Substitutions in a minibinder against a clostridial TFIIB-type domain-containing protein

The target is a TFIIB-type domain-containing protein from Clostridia.

Target sequence: MNTLKEKVAYLQGLAEGLKLDDSSKEGKILLGVLELLSDMSQTVSELEEDVEELEDYVDCIDDDLAALEEDEDDDFVEIVCPHCGETVYFDPDCLDDEDEPLCPSCGKALLEEDEDAQ

Starting binder: HRRRRSRRERARRRRRMMRETLRQFRASLRRALDRLLRALDLLAEALRKGDSDEIRAQIIAILSILATILEIIDSFREFRRQPS

Modelled complex:
């Protein structure tokens, strides 16, 4: 954000060098806008810092959770399809007891279970 | 329905949406700041030339951009107040 403060300071100096004052309508508005920009430059700088800090915080949370999920991903379930013999890898999140994985090669259930017999 | 997997998937989507929302705030702020910086350059040039029409045009543009920045600030402050 140094650039905004620098440009405002430059314009304030330029207005002083041109001897602009509040005796004309254009001068009044210009000087008021420069003062408003000067006041806002600090607020904008703080906002940029706040957004960046929050982004970094969310990234840290996401990295921590990804590390925990990587442990689960390193433990991908490896199943040899009993019907076609293809080796199939599963995302552990797909091994809910209500969602049976299907072999992408033959389309049959990779996990034979009897729990549905009830 | 995927009960336990759906809860994990919703949590991942929520984090992705949160990160995307923050990225959008940063992108919107950056676009508005870039426009402001350009308008300030044009104002400085108009002042050096004494081009009253251009000075007026850039003052109007700057005020519009500042209103946009204030809206972005308000939106972000409201976003921060919501629980994560």
């Amino acid at each position: 954000m140094n650039t905004l403060k620098e440009k405002v300071a430059y314009l304030q100096g330029l207005a002083e060098g041109l001897k602009l004052d509040d005796s004309s309508k254009e001068g009044k508005i210009l000087l008021g806008v420069l003062e408003l920009l000067s006041d806002m430059s600090q607020t904008v700088s703080e906002l940029e810092e706040d957004v960046e800090e929050l982004e970094d915080y969310v990234d840290c949370i996401d990295d921590d959770l990804a590390a925990l999920e990587e442990d689960e991903d390193d433990d991908f379930v490896e199943i040899v399809c009993p019907h076609c013999g293809e080796t199939v890898y599963f995302d552990p999140d797909c091994l809910d007891d209500e969602d049976e994985p299907l072999c992408p090669s033959c389309g049959k259930a990779l996990l034979e279970e009897d729990e549905d017999a009830q | 329905h995927r009960r336990r997997r759906s809860r994990r998937e919703r949590a991942r989507r929520r984090r992705r949406m949160m990160r995307e929302t923050l990225r959008q705030f940063r992108a919107s702020l950056r676009r508005a700041l870039d426009r402001l910086l350009r308008a300030l350059d044009l104002l400085a040039e108009a002042l050096r030339k004494g081009d009253s029409d251009e000075i007026r045009a850039q003052i109007i543009a700057i005020l519009s951009i500042l209103a946009t920045i204030l809206e972005i600030i308000d939106s972000f402050r409201e976003f921060r107040r919501q629980p994560s």

All structures and binding effects described here are computed predictions, and none has been measured.

1. Binder substitution R8->I may make the binder more potent than the starting design. Arginine in helix 1 forms a salt bridge with target E72, whereas isoleucine rests against target L68 and E69. Binder R4 also gains a bridge to target D75, while binder R15 loses one to target E69. Covering a leucine with a nonpolar side chain plausibly repays the lost charge pairing. This design becomes the reference, the best so far, on which further substitutions are made.

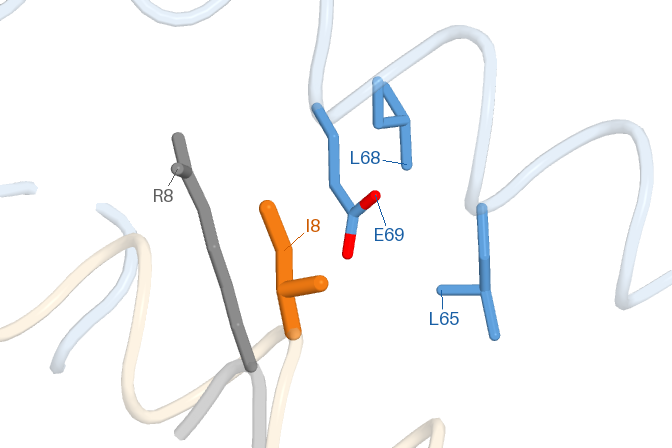
R8->I near target L65, L68 and E69, with the old side chain gray, the new one orange and target residues blue. In every panel, a dashed line is a polar contact in that particular model; some don't hold up in repeat predictions, and the text doesn't count them.

2. R7->Q with L36->S is a predicted loss for binding. Binder R7 only grazes target D93, but binder L36, in helix 1, sits against target L4 and L37. Neither replacement keeps a lasting contact. Putting a small polar serine in that hydrophobic patch is the likelier cause, though it is not tested alone. The reference stays.

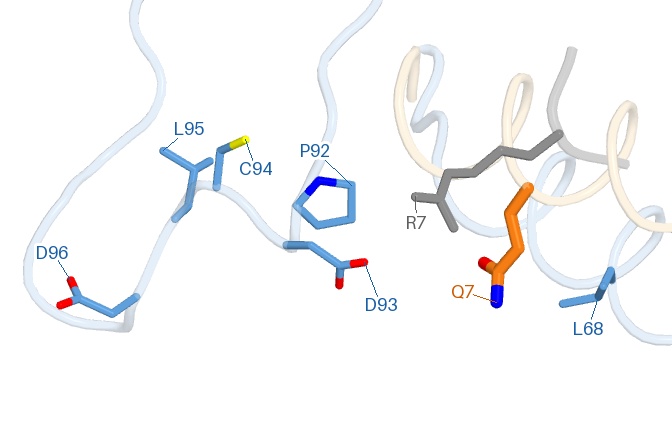
R7->Q with target L68, P92, D93 and their neighbors.

3. Basically, L29->F with R77->K leaves predicted binding where it is. Phenylalanine keeps the contact with target L47 and adds V44, while lysine gives up a marginal contact with target T43. The ring seems to fit without offering a net benefit, and neither change is kept.

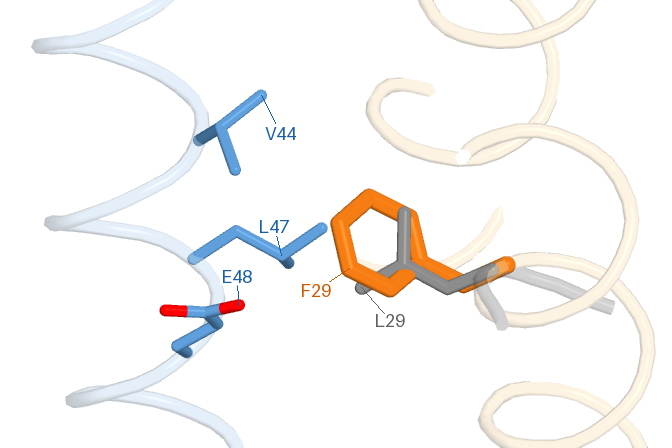
L29->F beside target V44, L47 and E48.

4. According to the prediction, R7->Q with R12->E makes the binder no better or worse at holding the target. Binder position 12 still lies against target L65, but its salt bridge to target E69 becomes a close approach of like charges. You would expect a penalty, and the contacts don't explain its absence. The reference is unchanged.

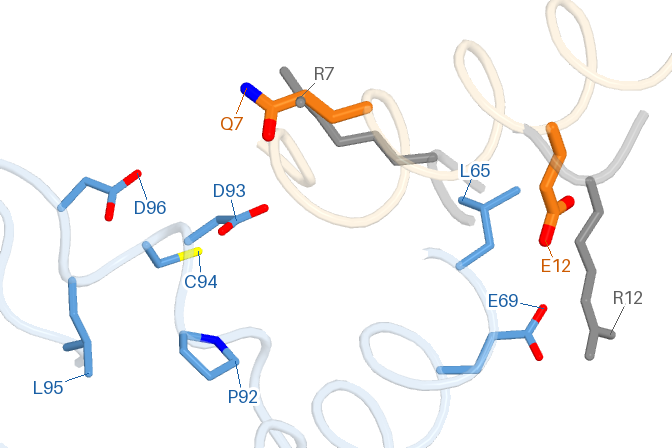
R12->E and R7->Q with target L65, E69 and the stretch from P92 to D96.

5. Together, R12->K, L40->F, F76->I and F79->I may render the binder far less potent than the reference. Lysine preserves the bridge to target E69, and binder F40 adds target L4 and V8 to the leucine's contacts. In helix 2, however, I76 keeps only target L47, losing D50, V51 and L54, and binder I79 also lets go of target L54. Lost aromatic coverage is a plausible cause, as is crowding at position 40. All four are dropped.

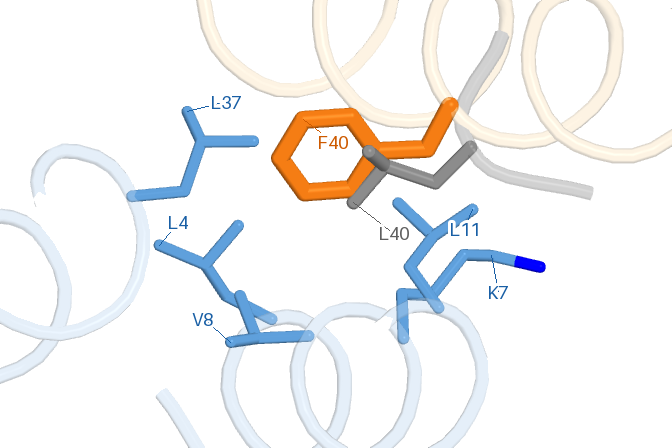
L40->F among target L4, K7, V8, L11 and L37.

6. The combination R4->K, L40->E, L43->V and R80->K is a large computed loss for binding. Binder position 4 loses its bridges to target D75 and D93, although binder K80 gains one to target D50. Glutamate brings a charge against target L11 and L37, and the shorter valine hardly reaches target L11 and L30. Burying a carboxylate while thinning the nearby packing is probably costly, but the effects can't be separated. None is kept.

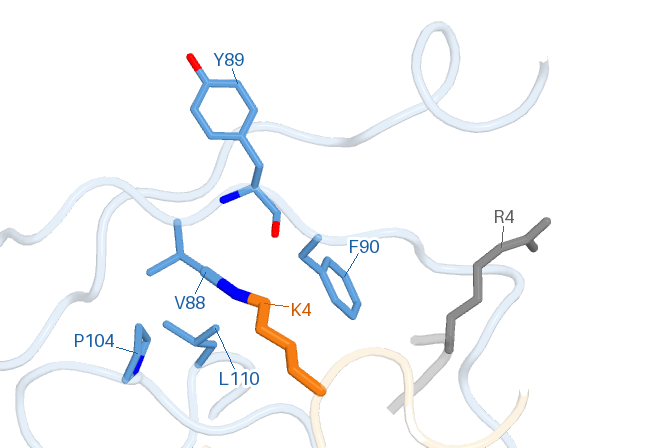
R4->K with target V88, Y89, F90, P104 and L110.

7. L37->S pushes modelled binding neither up nor down. The binder's leucine touches target T3, L4 and K7, while serine keeps only K7 and hydrogen-bonds to it. The polar contact may offset the lost nonpolar surface. The reference is unchanged.

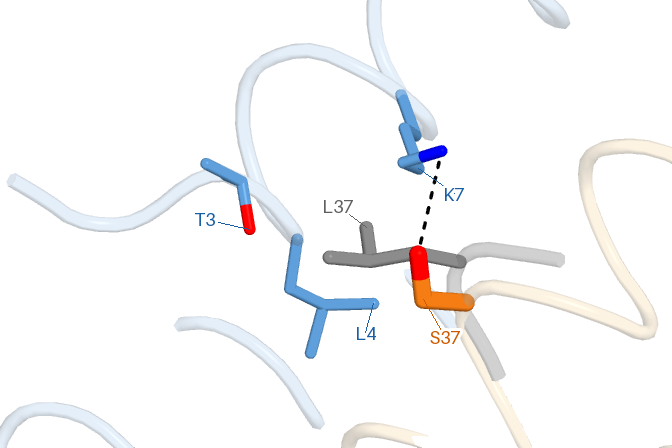
L37->S beside target T3, L4 and K7.

8. With R5->K, R19->I, L47->A and I59->R, the binder is predicted to be far worse at holding the target. It can't be placed reliably, so only the old contacts offer clues. Binder R5 pairs with target E72, and binder R19 with target D59 and D62. Binder L47 covers target L14 and L30, and binder I59 covers target I29 and L30. Removing a charge from the acidic region and adding one to a hydrophobic patch could both hurt. The design is discarded.

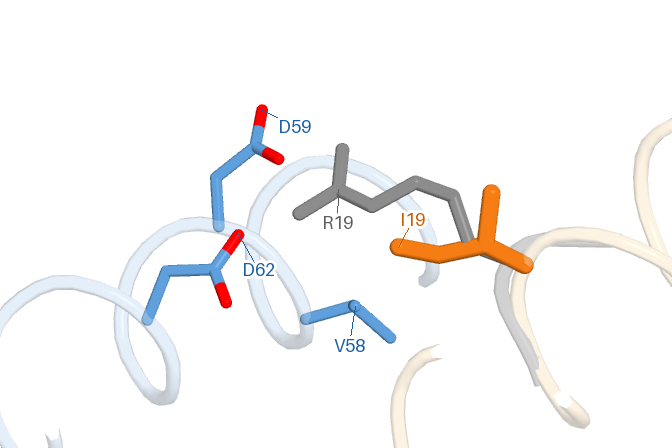
R19->I laid onto the reference pose, near target V58, D59 and D62.

9. L33->G with I59->Y is expected to leave the binder less potent than the reference. Glycine removes the contact with target V44 and generally destabilizes helices. Tyrosine, in helix 2, keeps target I29 but loses L30. Either could be responsible, and both are dropped.

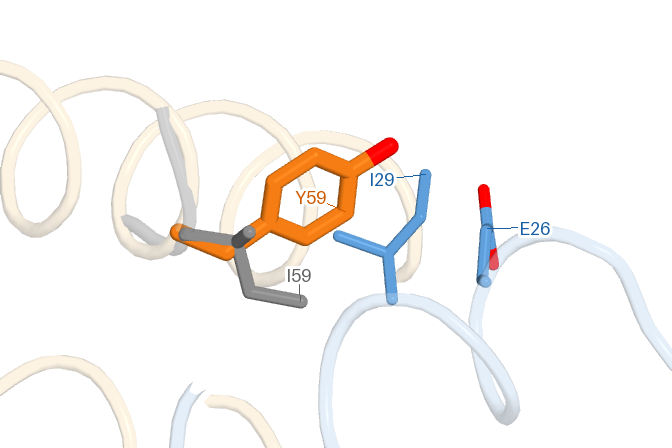
I59->Y near target E26 and I29.

10. L29->I is binding-neutral in the prediction. Both isomers lie against target L47. Elsewhere, binder I69 picks up target M40 and binder L43 loses target L30. Taken with design 3, this suggests position 29 accepts several hydrophobic shapes. Leucine stays.

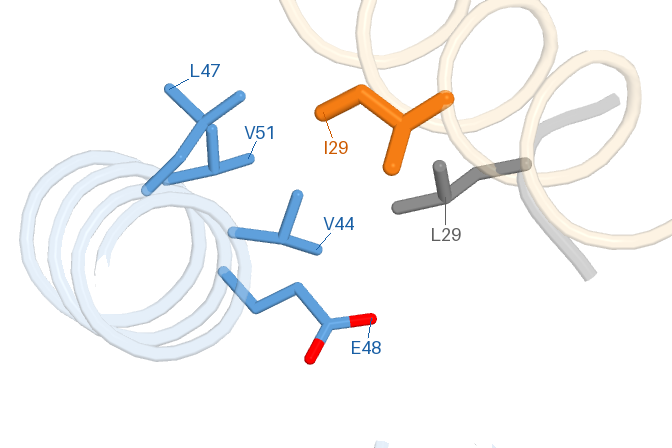
L29->I among target V44, L47, E48 and V51.

11. Basically, L43->F with I59->V pushes predicted binding upward. Phenylalanine meets target L11 and L30, as leucine does, while valine only skims target I29, L30 and V33, a looser contact than isoleucine makes. The contacts alone don't explain the gain. Perhaps the ring fills the hydrophobic patch better and the smaller valine makes room for it. Both enter the reference.

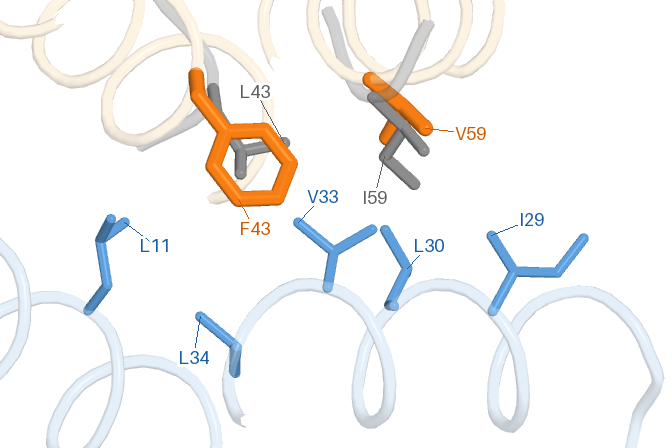
L43->F and I59->V with target L11, I29, L30, V33 and L34.

12. According to the prediction, L66->W with F76->H makes the binder worse at holding the target. Tryptophan keeps target M40 but trades target L37 for L36, and binder neighbors I62 and L70 lose contacts, as if pushed away by its bulk. Histidine hydrogen-bonds to target D50 but gives up V51 and L54, as isoleucine does in design 5. That patch may need phenylalanine's broad nonpolar face. Neither is kept.

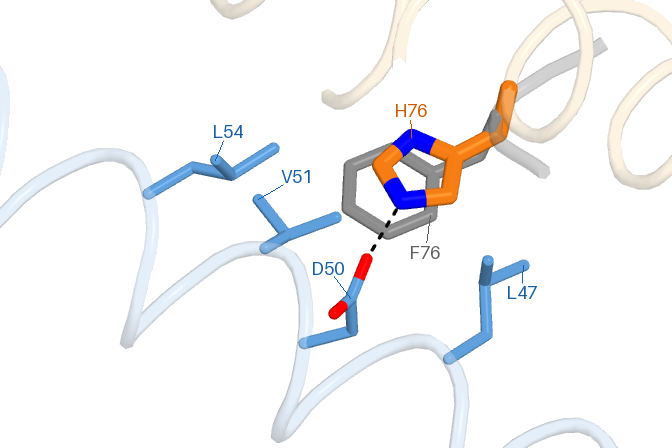
F76->H with target L47, D50, V51 and L54.

13. R48->Q is expected to leave the binder about as potent as the reference. Glutamine reproduces both the hydrogen bond to target Y10 and the contact with target L14, so a long polar side chain apparently suffices without the charge. The reference keeps arginine.

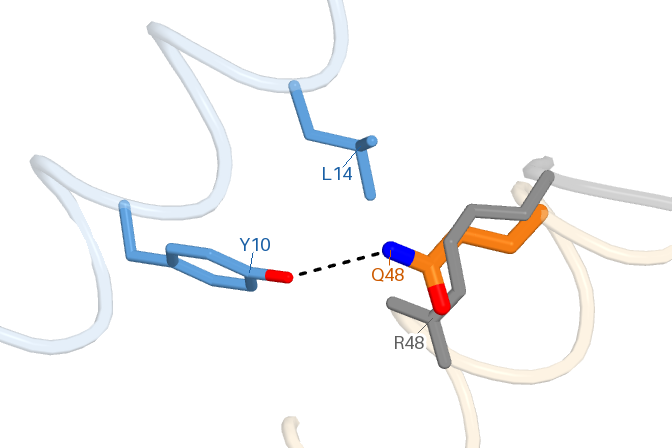
R48->Q beside target Y10 and L14.

14. R26->Y with R48->M is a computed loss for binding. Tyrosine replaces the salt bridge to target E55 with a hydrogen bond and adds contact with target V51. Methionine stays against target L14 but loses the hydrogen bond to Y10. Each gives up some polar complementarity, which may explain the result, and both are dropped.

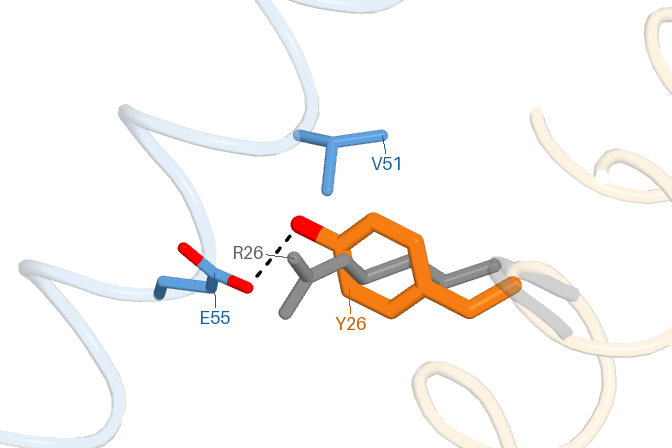
R26->Y beside target V51 and E55.

15. As a set, L37->S, A39->V, I69->L and I73->V push modelled binding upward. Serine keeps only target K7, and binder position 39 has no lasting target contact before or after. In helix 2, L69 settles against target M40, which isoleucine only brushes, and binder position 73 shifts from target L47 to T43. Binder I62 also gains target V33. Since L37->S alone is neutral in design 7, a better seated helix 2 is a reasonable guess, though no single substitution can take the credit. All four enter the reference.

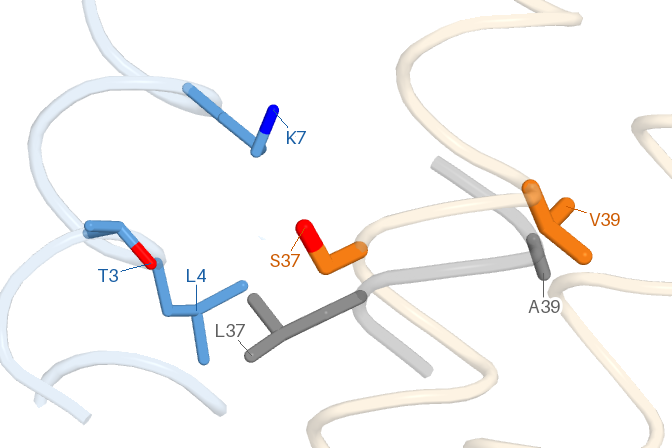
L37->S and A39->V with target T3, L4 and K7.

16. R5->K is predicted to make the binder no better or worse at holding the target. Arginine's salt bridge to target E72 gives way to glancing contacts with E72 and D73, while binder R80 gains a bridge to target E53. The lost bridge may be worth little, or the new one may compensate. The substitution is not kept.

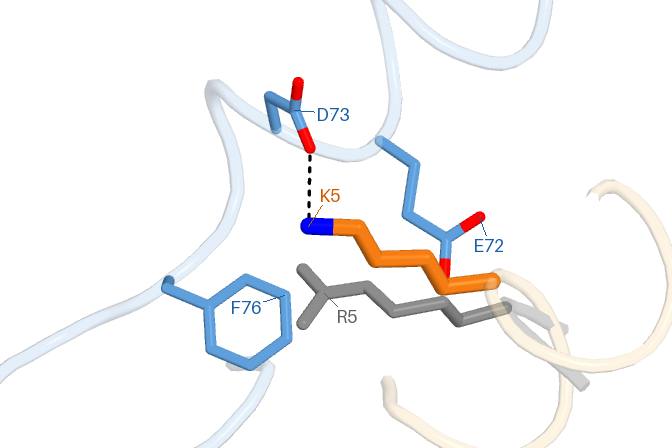
R5->K near target E72, D73 and F76.

The best overall is design 15, which carries R8->I, L37->S, A39->V, L43->F, I59->V, I69->L and I73->V and is predicted to bind far better than the start.

Final binder: HRRRRSRIERARRRRRMMRETLRQFRASLRRALDRLSRVLDLFAEALRKGDSDEIRAQVIAILSILATLLEIVDSFREFRRQPS

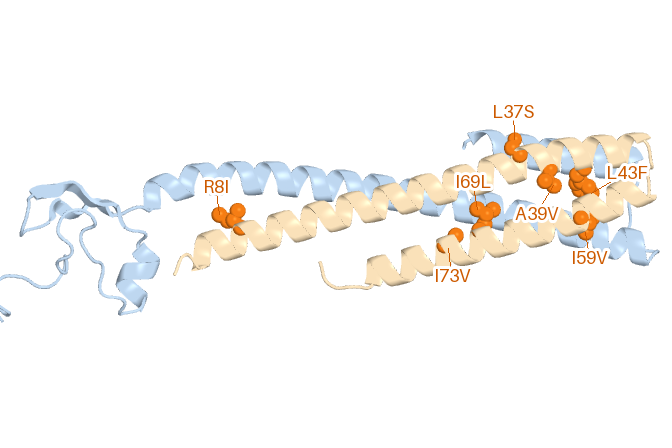
The final complex, with the target pale blue, the binder pale orange and side chains that differ from the start as orange spheres.

For this target, the predictions favor a long hydrophobic face built from both binder helices. In helix 1, L36, L40, F43 and L47 cover target L4, L11, L14, L30 and L37. In helix 2, aliphatic residues at 62, 66, 69, 70 and 73 follow the target from V33 to T43, and phenylalanines at 76 and 79 cover the patch around target L54. Binder R15, R19 and R26 complement target E55, D59 and D62. Binder position 8 does better with isoleucine than arginine, and position 48 suits a long hydrogen-bonding side chain facing target Y10. Positions 5, 12, 29 and 37 tolerate some variation.

The warnings come from combined substitutions, so they are less certain for any one position. The predictions disfavor charges at binder 40 or 59, very small residues at 33, 36 or 47, bulky aromatics at 40, 59 or 66, replacing F76, and giving up the arginines at 19 and 26.